# Substitutions in a nanobody against an ACT domain-containing protein

The target, an ACT domain-containing protein from an unclassified Psychromonas: MSNQILLTITGEYHVNLVNMLSEKTHALEGKWLNSKINHIDNQMAGLIKVELDPQHLKQLIDDIKQLGLTVTWMELPPIVEDQVTRFNLSIDAKDRLGLVKDISAVLNDYDLQLQNMECNRIGVPDIGGTVFTSHFHISTVNPLDQDELLKSLQQISTDLVADIKKL

The starting nanobody: DVQLQESGGGSVQAGGSLTLSCTASGLGNNSNWMGWYRQAPGKERELIATILISGSASYKDSVQGRFIITRDNTGDNTKSTVTLQMNRLKPEDTAVYYCNTLSSTDDGDTWGQGTRVTVSS

Computed backbone of the complex, before any changes:
């Protein structure tokens, strides 16, 4: 009987890392159901959902550790699929301290779940300043008034530009 | 520190039944996996039954349908009692039986003394 297991993995990024992890899983007749793997510089972190016979779990964990990675795991309960609406939200602004905090507070006020966030700070030589750029993948089970959300975000800074697109 | 104590072994005739027990303490407070292993004389230790904290169980083909693994956890999952009900025992089931665990705080390197099961023809 197979169960769904969530793996949490950290360590150094290597160009073949995803291939090595998938091969270890496949060798134990496990299926990758879903994954979110990313790296910043040469360090990686990932979440991998695997369908696996519990008899193979210890070996899989040992195999991942042998790759030099840190791994923890948890058993996932049976899936209850929520019907959610997903959006892409892009926000650009002149950089300042506290921008991420202020943006996050607005998203929280609208009960938005953050599925993914990527933020960067880019120097712009022609302007002599730093621009904050960001992309958010958000979801909600509730109706979302997109115009009200954009107005709330605009209150954060006068130079903030936000765009939202339903997926 | 994980501590494991097996009990319930003994001698029975073929076709008989035995119930083994494993009390585990010092488990992490997250998910854990418990396994029963056995080692017959001159053989390697083999995994025969597993159970997750949810109660989801898996069995080696040689014991499927004859052995039943169950578990009872404390409310915070730091202690477990795992039971292996062994039915329709065969002489080839003769072995020392061990339990072991895998959790966020233990990698399964700790073994107890085991409990001996002897099945006579």
């Amino acid at each position: 009987m197979s169960n769904q297991i969530l793996l949490t993995i950290t360590g150094e990024y290597h160009v073949n890392l995803v291939n090595m992890l998938s091969e270890k899983t496949h060798a134990l007749e496990g299926k990758w159901l879903n994954s979110k793997i990313n790296h910043i510089d040469n360090q990686m972190a990932g979440l991998i959902k695997v369908e696996l016979d519990p008899q193979h779990l210890k070996q899989l964990i040992d195999d991942i550790k042998q790759l030099g990675l840190t791994v923890t795991w948890m058993e996932l309960p049976p899936i209850v699929e929520d019907q959610v609406t997903r959006f892409n939200l892009s926000i650009d602004a002149k950089d300042r301290l506290g921008l991420v905090k202020d943006i996050s507070a607005v998203l929280n006020d609208y009960d938005l779940q953050l599925q993914n966030m990527e933020c960067n700070r880019i120097g712009v030589p022609d302007i002599g300043g730093t621009v904050f750029t960001s992309h958010f993948h958000i979801s909600t089970v509730n109706p979302l008034d997109q115009d009200e959300l954009l107005k709330s975000l605009q209150q954060i800074s006068t130079d903030l530009v936000a765009d939202i697109k339903k997926l | 520190d994980v501590q494991l104590q097996e009990s319930g072994g003994g001698s029975v005739q073929a076709g008989g039944s035995l119930t083994l027990s494993c009390t585990a303490s010092g488990l992490g407070n997250n998910s854990n996996w418990m396994g029963w292993y056995r080692q017959a004389p001159g053989k390697e230790r083999e995994l025969i039954a597993t159970i997750l904290i949810s109660g989801s169980a898996s069995y080696k083909d040689s014991v499927q349908g004859r052995f039943i693994i169950t578990r009872d956890n404390t409310g915070d999952n730091t202690k477990s009692t795992v039971t292996l009900q062994m039915n329709r025992l065969k002489p080839e089931d003769t072995a020392v039986y061990y339990c072991n665990t895998l959790s966020s705080t233990d990698d399964g390197d700790t073994w107890g003394q085991g409990t001996r099961v002897t099945v006579s023809s």

Residues are numbered sequentially along each chain, without an antibody numbering scheme. All structures and outcomes here come from computational prediction of the interface, not from measurement.

The starting site includes a target helix carrying P54, Q55, L57, K58 and I61, a strand carrying W73 and E75, and the loop residues N3 and D53. The binder's W33 and L102 lie against both helix and strand, while its CDR2 spans target N3, P54 and E75. Each step modifies the best design so far and is compared with it.

## Step 1: N32Y, T50H, I53N and S58R

What follows from N32Y in CDR1 with T50H, I53N and S58R in CDR2? The variant comes out far behind in the prediction and is dropped. Originally, binder T50 rests on target Q55, and binder S58 hydrogen-bonds to target D53 and touches P54. Binder N32 and I53 only graze the target. Histidine and arginine may crowd the start of the helix, but the variant has no reliable placement and no single substitution can be blamed.

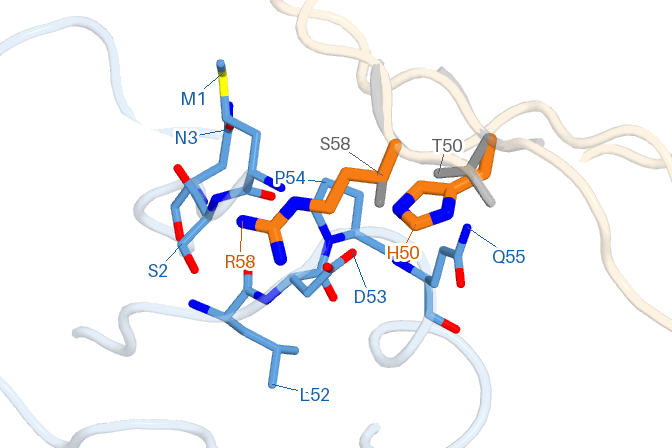
S58R and T50H are overlaid on the earlier pose near target D53, P54 and Q55, with old side chains gray, new ones orange and target residues blue. In every panel, a dashed line is a polar contact in that particular model; the text goes by what most predictions agree on, which may be fewer bonds.

## Step 2: N32D and L52P

How does N32D in CDR1 fare with L52P in CDR2? The pair is predicted to impair binding greatly, so the starting design stays. Binder L52 covers target N3, P54, W73 and E75, whereas binder N32 just brushes W73. No dependable pose emerges. Proline has less reach than leucine and constrains the backbone, which could explain this, though the new negative charge may also matter.

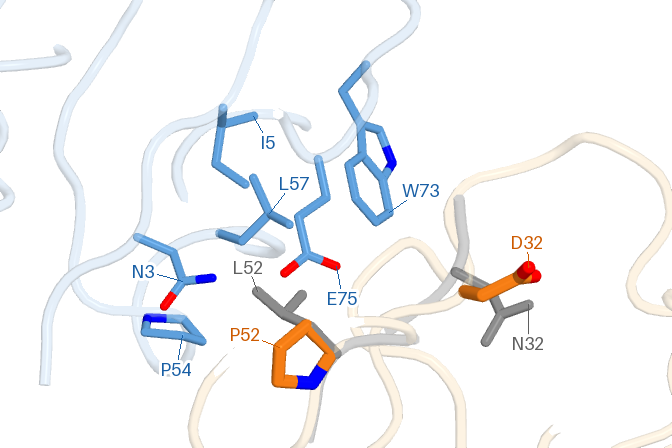
L52P and N32D are overlaid on the earlier pose beside target N3, P54, W73 and E75.

## Step 3: L102K

What does L102K do in CDR3? By the model, it makes the nanobody far less likely to bind, and it is discarded. The leucine sits among target L57, K58, I61 and W73, while the lysine variant finds no convincing pose. A positive charge probably suits neither this largely hydrophobic patch nor the neighboring target lysine.

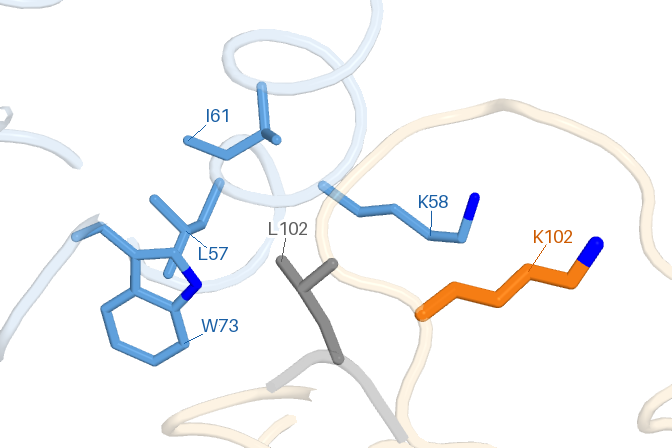
L102K is overlaid on the earlier pose among target L57, K58, I61 and W73.

## Step 4: L102F

And L102F at the same position? It comes out ahead in the prediction and is carried forward. Phenylalanine keeps leucine's contacts with target K58, I61 and W73, though not L57, and binder N100 gains a hydrogen bond to target K58. The broad, uncharged ring plausibly covers the hydrophobic patch more fully.

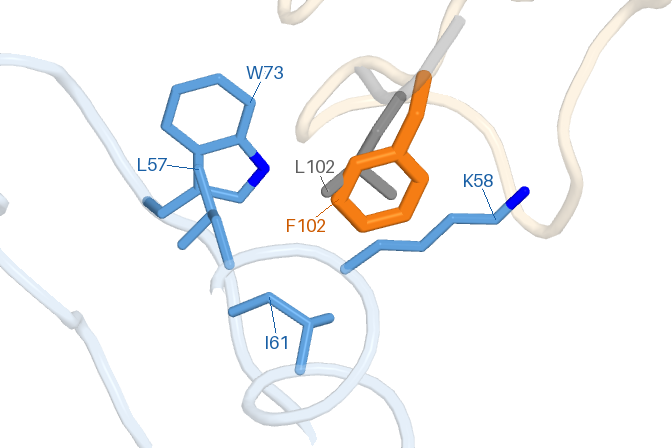
L102F is shown with target L57, K58, I61 and W73.

## Step 5: T50W

How does T50W in CDR2 compare? It is far inferior by the score and is not kept. The small threonine fits against target Q55, but with tryptophan the complex cannot be placed with confidence. There is probably too little room beside the helix for so large a side chain.

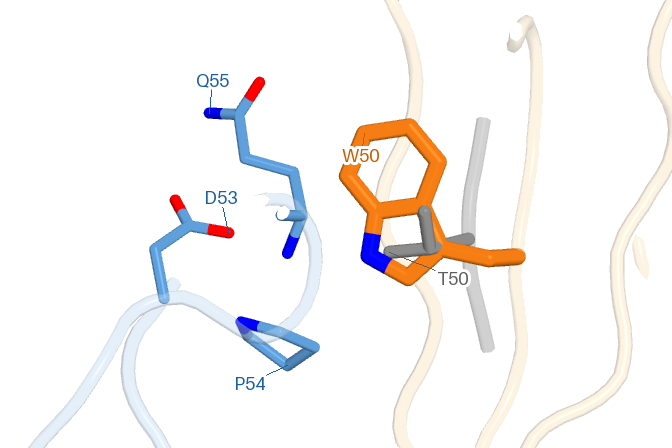
T50W is shown near target D53, P54 and Q55.

## Step 6: S31Y, W33R, T50V and L52A

What happens when S31Y and W33R in CDR1 join T50V and L52A in CDR2? The set is computed to be highly unfavorable and is abandoned. Beforehand, binder S31 contacts target W73 and M74, and binder W33 lies against target L57 and W73 while hydrogen-bonding to the P54 backbone. Binder T50 meets target Q55, and binder L52 meets P54 and E75. No trustworthy pose remains. Adding charge at 33 and removing hydrophobic surface at 52 are plausible causes, but neither is isolated.

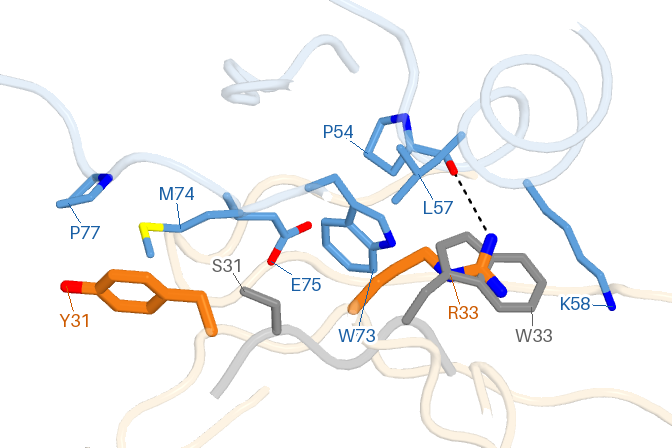
W33R and S31Y are shown near target P54, L57, W73 and M74.

## Step 7: S58F and D106H

What comes of S58F in CDR2 with D106H in CDR3? Together they are predicted to improve binding, and both are adopted. Binder position 58 trades its hydrogen bond to target D53 and its contact with P54 for ring packing against Q55. Binder T50 shifts from target Q55 to P54, and binder N30 gains a backbone hydrogen bond with target E75. Binder D106 only skims target K65 and the histidine makes no lasting contact, so S58F seems the likelier contributor.

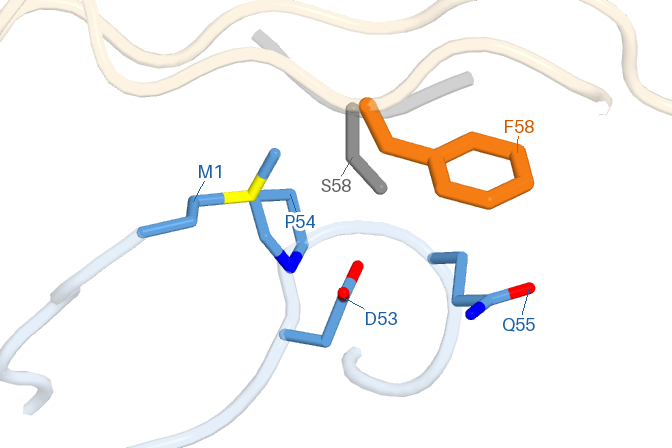
S58F is shown beside target D53, P54 and Q55.

## Step 8: L52Y

Where does L52Y in CDR2 leave the design? The variant is superior by the score and becomes the best design so far. Leucine at this stage contacts target P54 and E75. Tyrosine keeps these, extends to N3, I5 and D53, and hydrogen-bonds to the backbone of the target's own L52. A long ring with a polar tip appears to suit this mixed surface.

Nearby, binder I53 settles against target E75, and binder S54 gives up a hydrogen bond to E75 while gaining contact with target S2. Binder S104 loses touch with target T72.

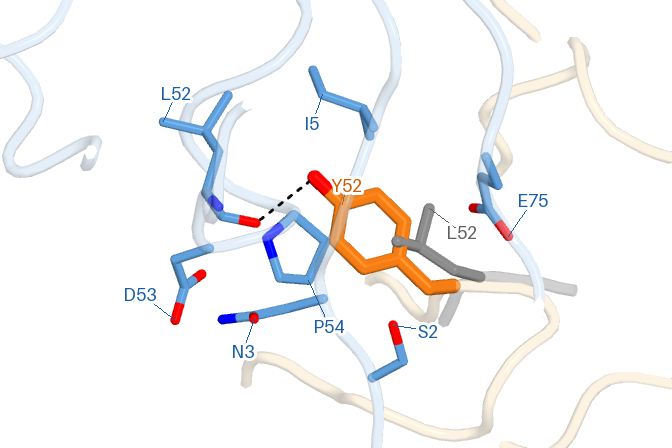
L52Y is shown among target N3, I5, L52, D53, P54 and E75.

## Step 9: N30G and Y52F

What is the effect of N30G in CDR1 with Y52F in CDR2? The prediction puts the pair far behind, and neither is retained. Binder N30 touches target M74 and shares a backbone hydrogen bond with E75, an arrangement that glycine could loosen. Phenylalanine lacks the hydroxyl with which tyrosine can bond to the target's L52 backbone. Either change might matter, and there is no credible pose to help separate them.

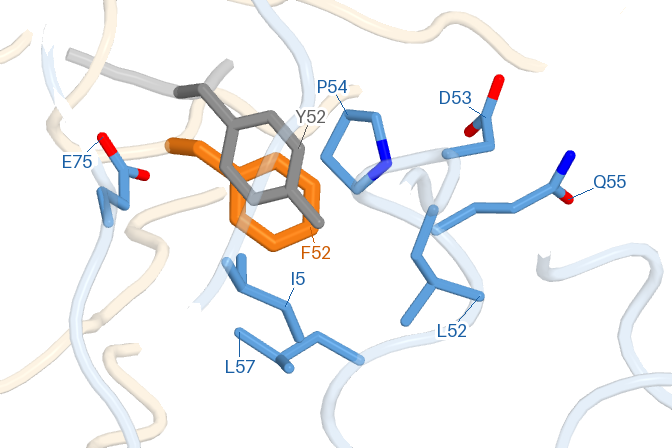
Y52F is overlaid on the earlier pose near target I5, L52, P54 and E75.

## Step 10: S31T, I53F, S54D and F58I

How does S31T in CDR1 combine with I53F, S54D and F58I in CDR2? This variant is much less likely to bind, by the model, and is set aside. In the best design so far, binder I53 packs and hydrogen-bonds with target E75, and binder S54 does so with target S2. Binder F58 leans on target Q55, while binder S31 hardly reaches W73. The variant's placement is uncertain. An aspartate near target E75 could be repelled, although the other substitutions may share the blame.

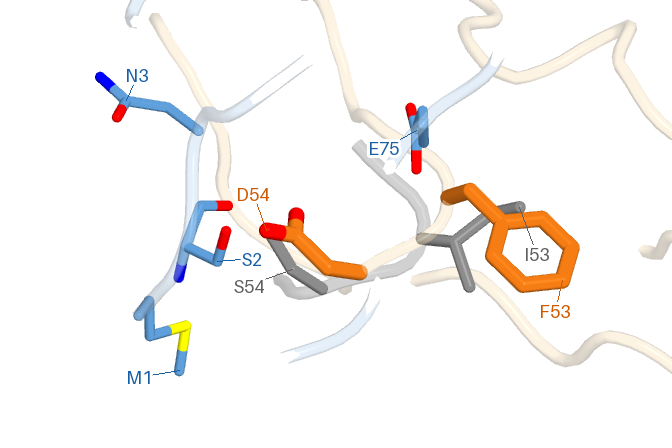
S54D and I53F are overlaid on the earlier pose near target S2, N3 and E75.

## Step 11: Y52Q, I53L, S54N and S56T

What about Y52Q, I53L, S54N and S56T, all in CDR2? They are computed to be strongly unfavorable and are left behind. Binder Y52, I53 and S54 together engage the target's N-terminal residues, P54 and E75, while binder S56 makes only glancing contact. No reliable pose is found for the variant. Losing the tyrosine ring is a reasonable suspect, but its neighbors change too.

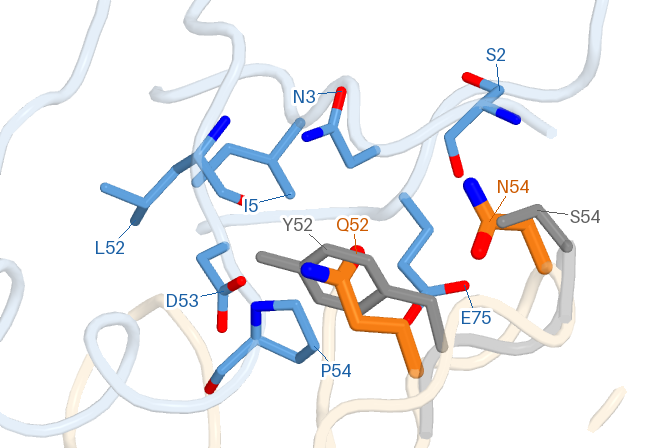
Y52Q and S54N are overlaid on the earlier pose near target S2, N3, P54 and E75.

## Step 12: Y52P

What does Y52P do alone? It is predicted to impair binding severely, so tyrosine stays. Proline only brushes target N3, P54 and E75, losing tyrosine's wider packing and its hydrogen bond. Binder S54 lets go of target S2, and binder I53 no longer packs against E75. New hydrogen bonds from binder S54 and G55 to target E75 do not compensate, which suggests that filling the space at position 52 matters more.

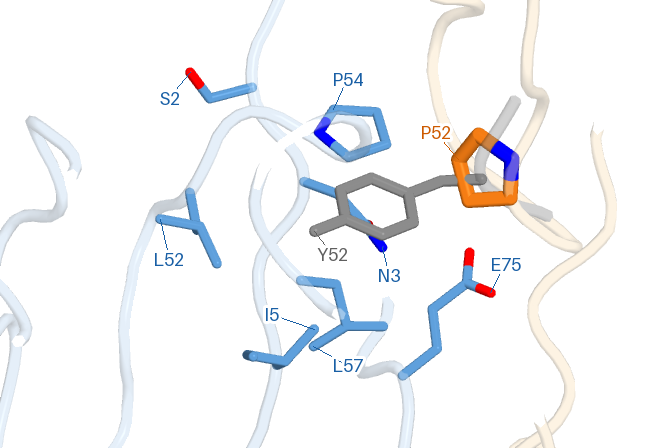
Y52P is shown with target N3, I5, L52, P54 and E75.

## Step 13: H106D

How does H106D, restoring the original CDR3 residue, compare? It comes out about level in the prediction, and histidine remains. Neither side chain holds a steady contact with the target. This supports the inference that S58F supplied the gain in step 7.

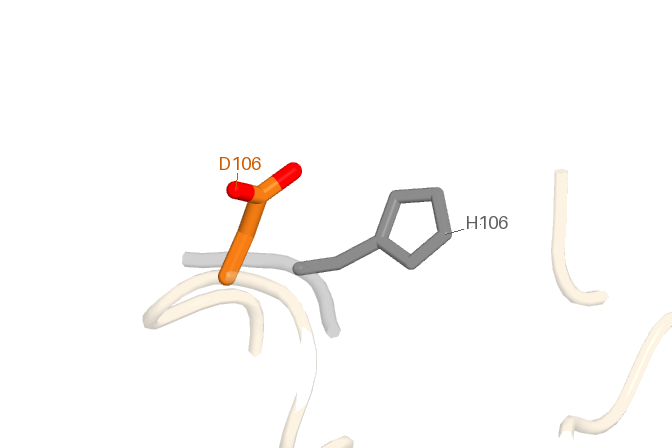
H106D is shown with no target residue close enough to be drawn.

## Step 14: W33L, S56W, F58S and S104G

What results from W33L in CDR1, S56W and F58S in CDR2, and S104G in CDR3? The combination is computed to be favorable, and all of it is carried forward. Where binder S56 only grazes target M1, S2, N3 and P54, tryptophan lies firmly against them and hydrogen-bonds to D53. The restored binder S58 contacts target P54 and Q55 and hydrogen-bonds to the Q55 backbone.

Binder L33 touches target P54, L57 and W73, giving up tryptophan's K58 contact and its hydrogen bond to P54. Binder G104 loses serine's packing against target W73 but bonds to it backbone to backbone. Binder T50 regains target Q55, and binder F102 reaches L57. The smaller residues may let the large rings seat better, though no substitution can be credited alone.

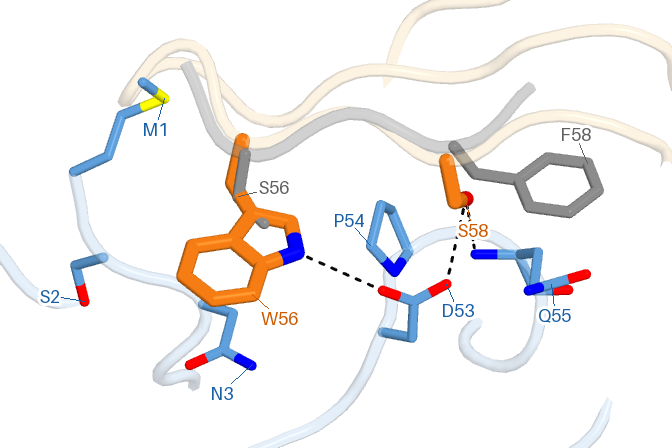
S56W and F58S are shown with target M1, S2, N3, D53, P54 and Q55.

## Step 15: W56Y and T105F

What do W56Y in CDR2 and T105F in CDR3 bring? The variant is roughly equal by the score and is not adopted. Tyrosine covers target M1, S2, N3 and P54 as tryptophan does, but without the hydrogen bond to D53. Binder position 105 goes from a faint touch to real packing against target T72, while binder L33 loses target P54. Either ring may serve at 56, or gains and losses may cancel.

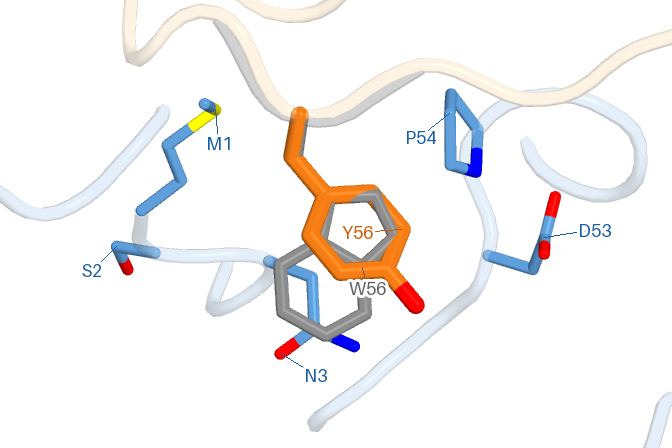
W56Y is shown with target M1, S2, N3, D53 and P54.

## Step 16: N32D, L33F, A57V and G104Y

How do N32D and L33F in CDR1 fare with A57V in CDR2 and G104Y in CDR3? By the model, binding becomes far less likely, and the set is discarded. Binder L33 and G104 both adjoin target W73, whereas binder N32 and A57 are peripheral. The variant lacks a dependable pose. Tyrosine might disturb the close backbone pairing at 104, but the cause is unresolved. Size alone is a weak explanation at 33, where earlier designs accommodate tryptophan.

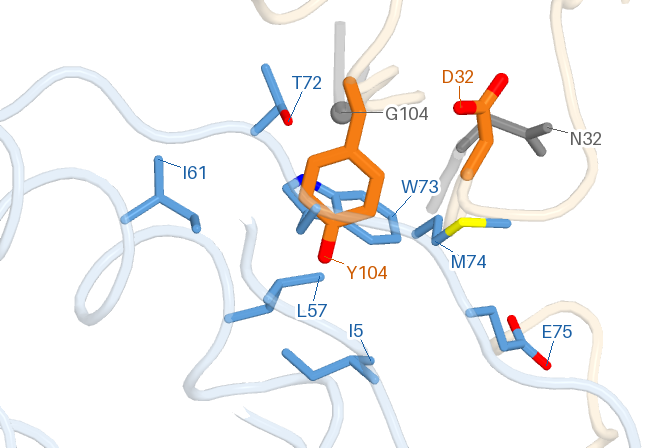
G104Y and N32D are overlaid on the earlier pose near target T72, W73 and M74.

## Step 17: Y52R and F102V

What follows from Y52R in CDR2 with F102V in CDR3? The pair is greatly inferior by the score and is not kept. The nanobody moves to a different pose, where binder R52 forms a salt bridge with target D92, hydrogen-bonds to T133 and touches V131. Binder V102 meets target P125. Losing the rings that lie against target P54 and W73 probably removes the anchors for the original site.

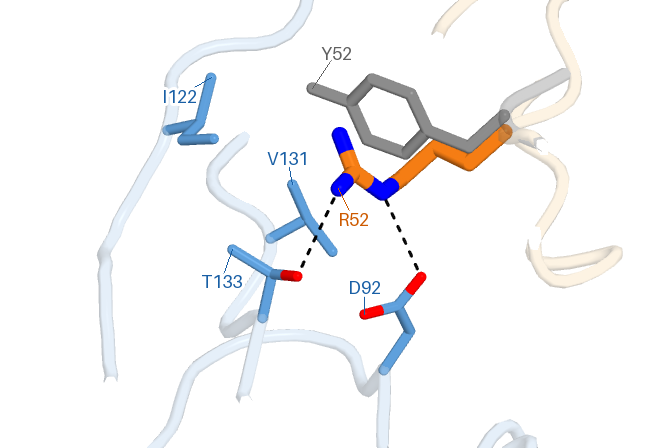
Y52R is shown with target D92, I122, V131 and T133.

## The best design overall

The design from step 14 is the best, with a confidently modelled interface, and it comes out far ahead of the start in the prediction. It carries W33L, L52Y, S56W, L102F, S104G and D106H, with position 58 back at serine.

Its sequence: DVQLQESGGGSVQAGGSLTLSCTASGLGNNSNLMGWYRQAPGKERELIATIYISGWASYKDSVQGRFIITRDNTGDNTKSTVTLQMNRLKPEDTAVYYCNTFSGTHDGDTWGQGTRVTVSS

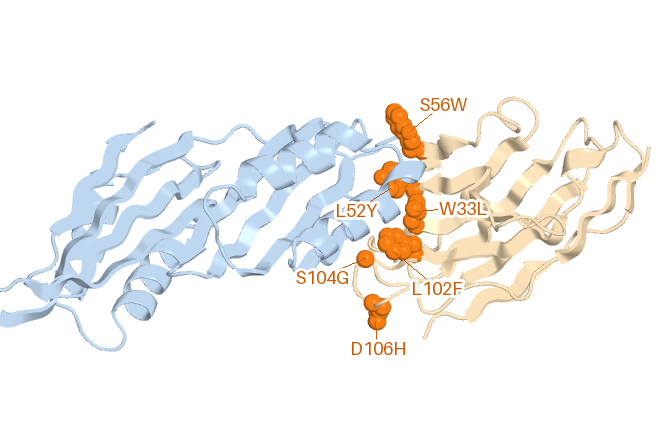
The final complex has the target in pale blue and the binder in pale orange, with side chains that differ from the start as orange spheres.

## What this target wants from a binder

The predictions most clearly favor aromatic anchors at binder positions 52 and 102. Tyrosine at 52 spans target N3, I5, P54 and E75 and bonds to the target backbone. Phenylalanine at 102 covers target L57, K58, I61 and W73. With less direct evidence, the predictions favor a ring at binder 56 over the target's N-terminus, a hydrophobic residue at 33, and small residues at 50 and 104. Binder 58 accepts serine or phenylalanine in different contexts.

In the final model, binder N30, I53, S54, S103 and G104 use their backbones to hydrogen-bond with the target strand at W73 and E75, and binder D109 forms a salt bridge with target K58. The choice between histidine and aspartate at binder 106 matters little.

The predictions argue against lysine at binder 102, tryptophan at 50 and proline at 52. Every variant that replaces binder Y52 is predicted to bind far worse, although most also carry other substitutions.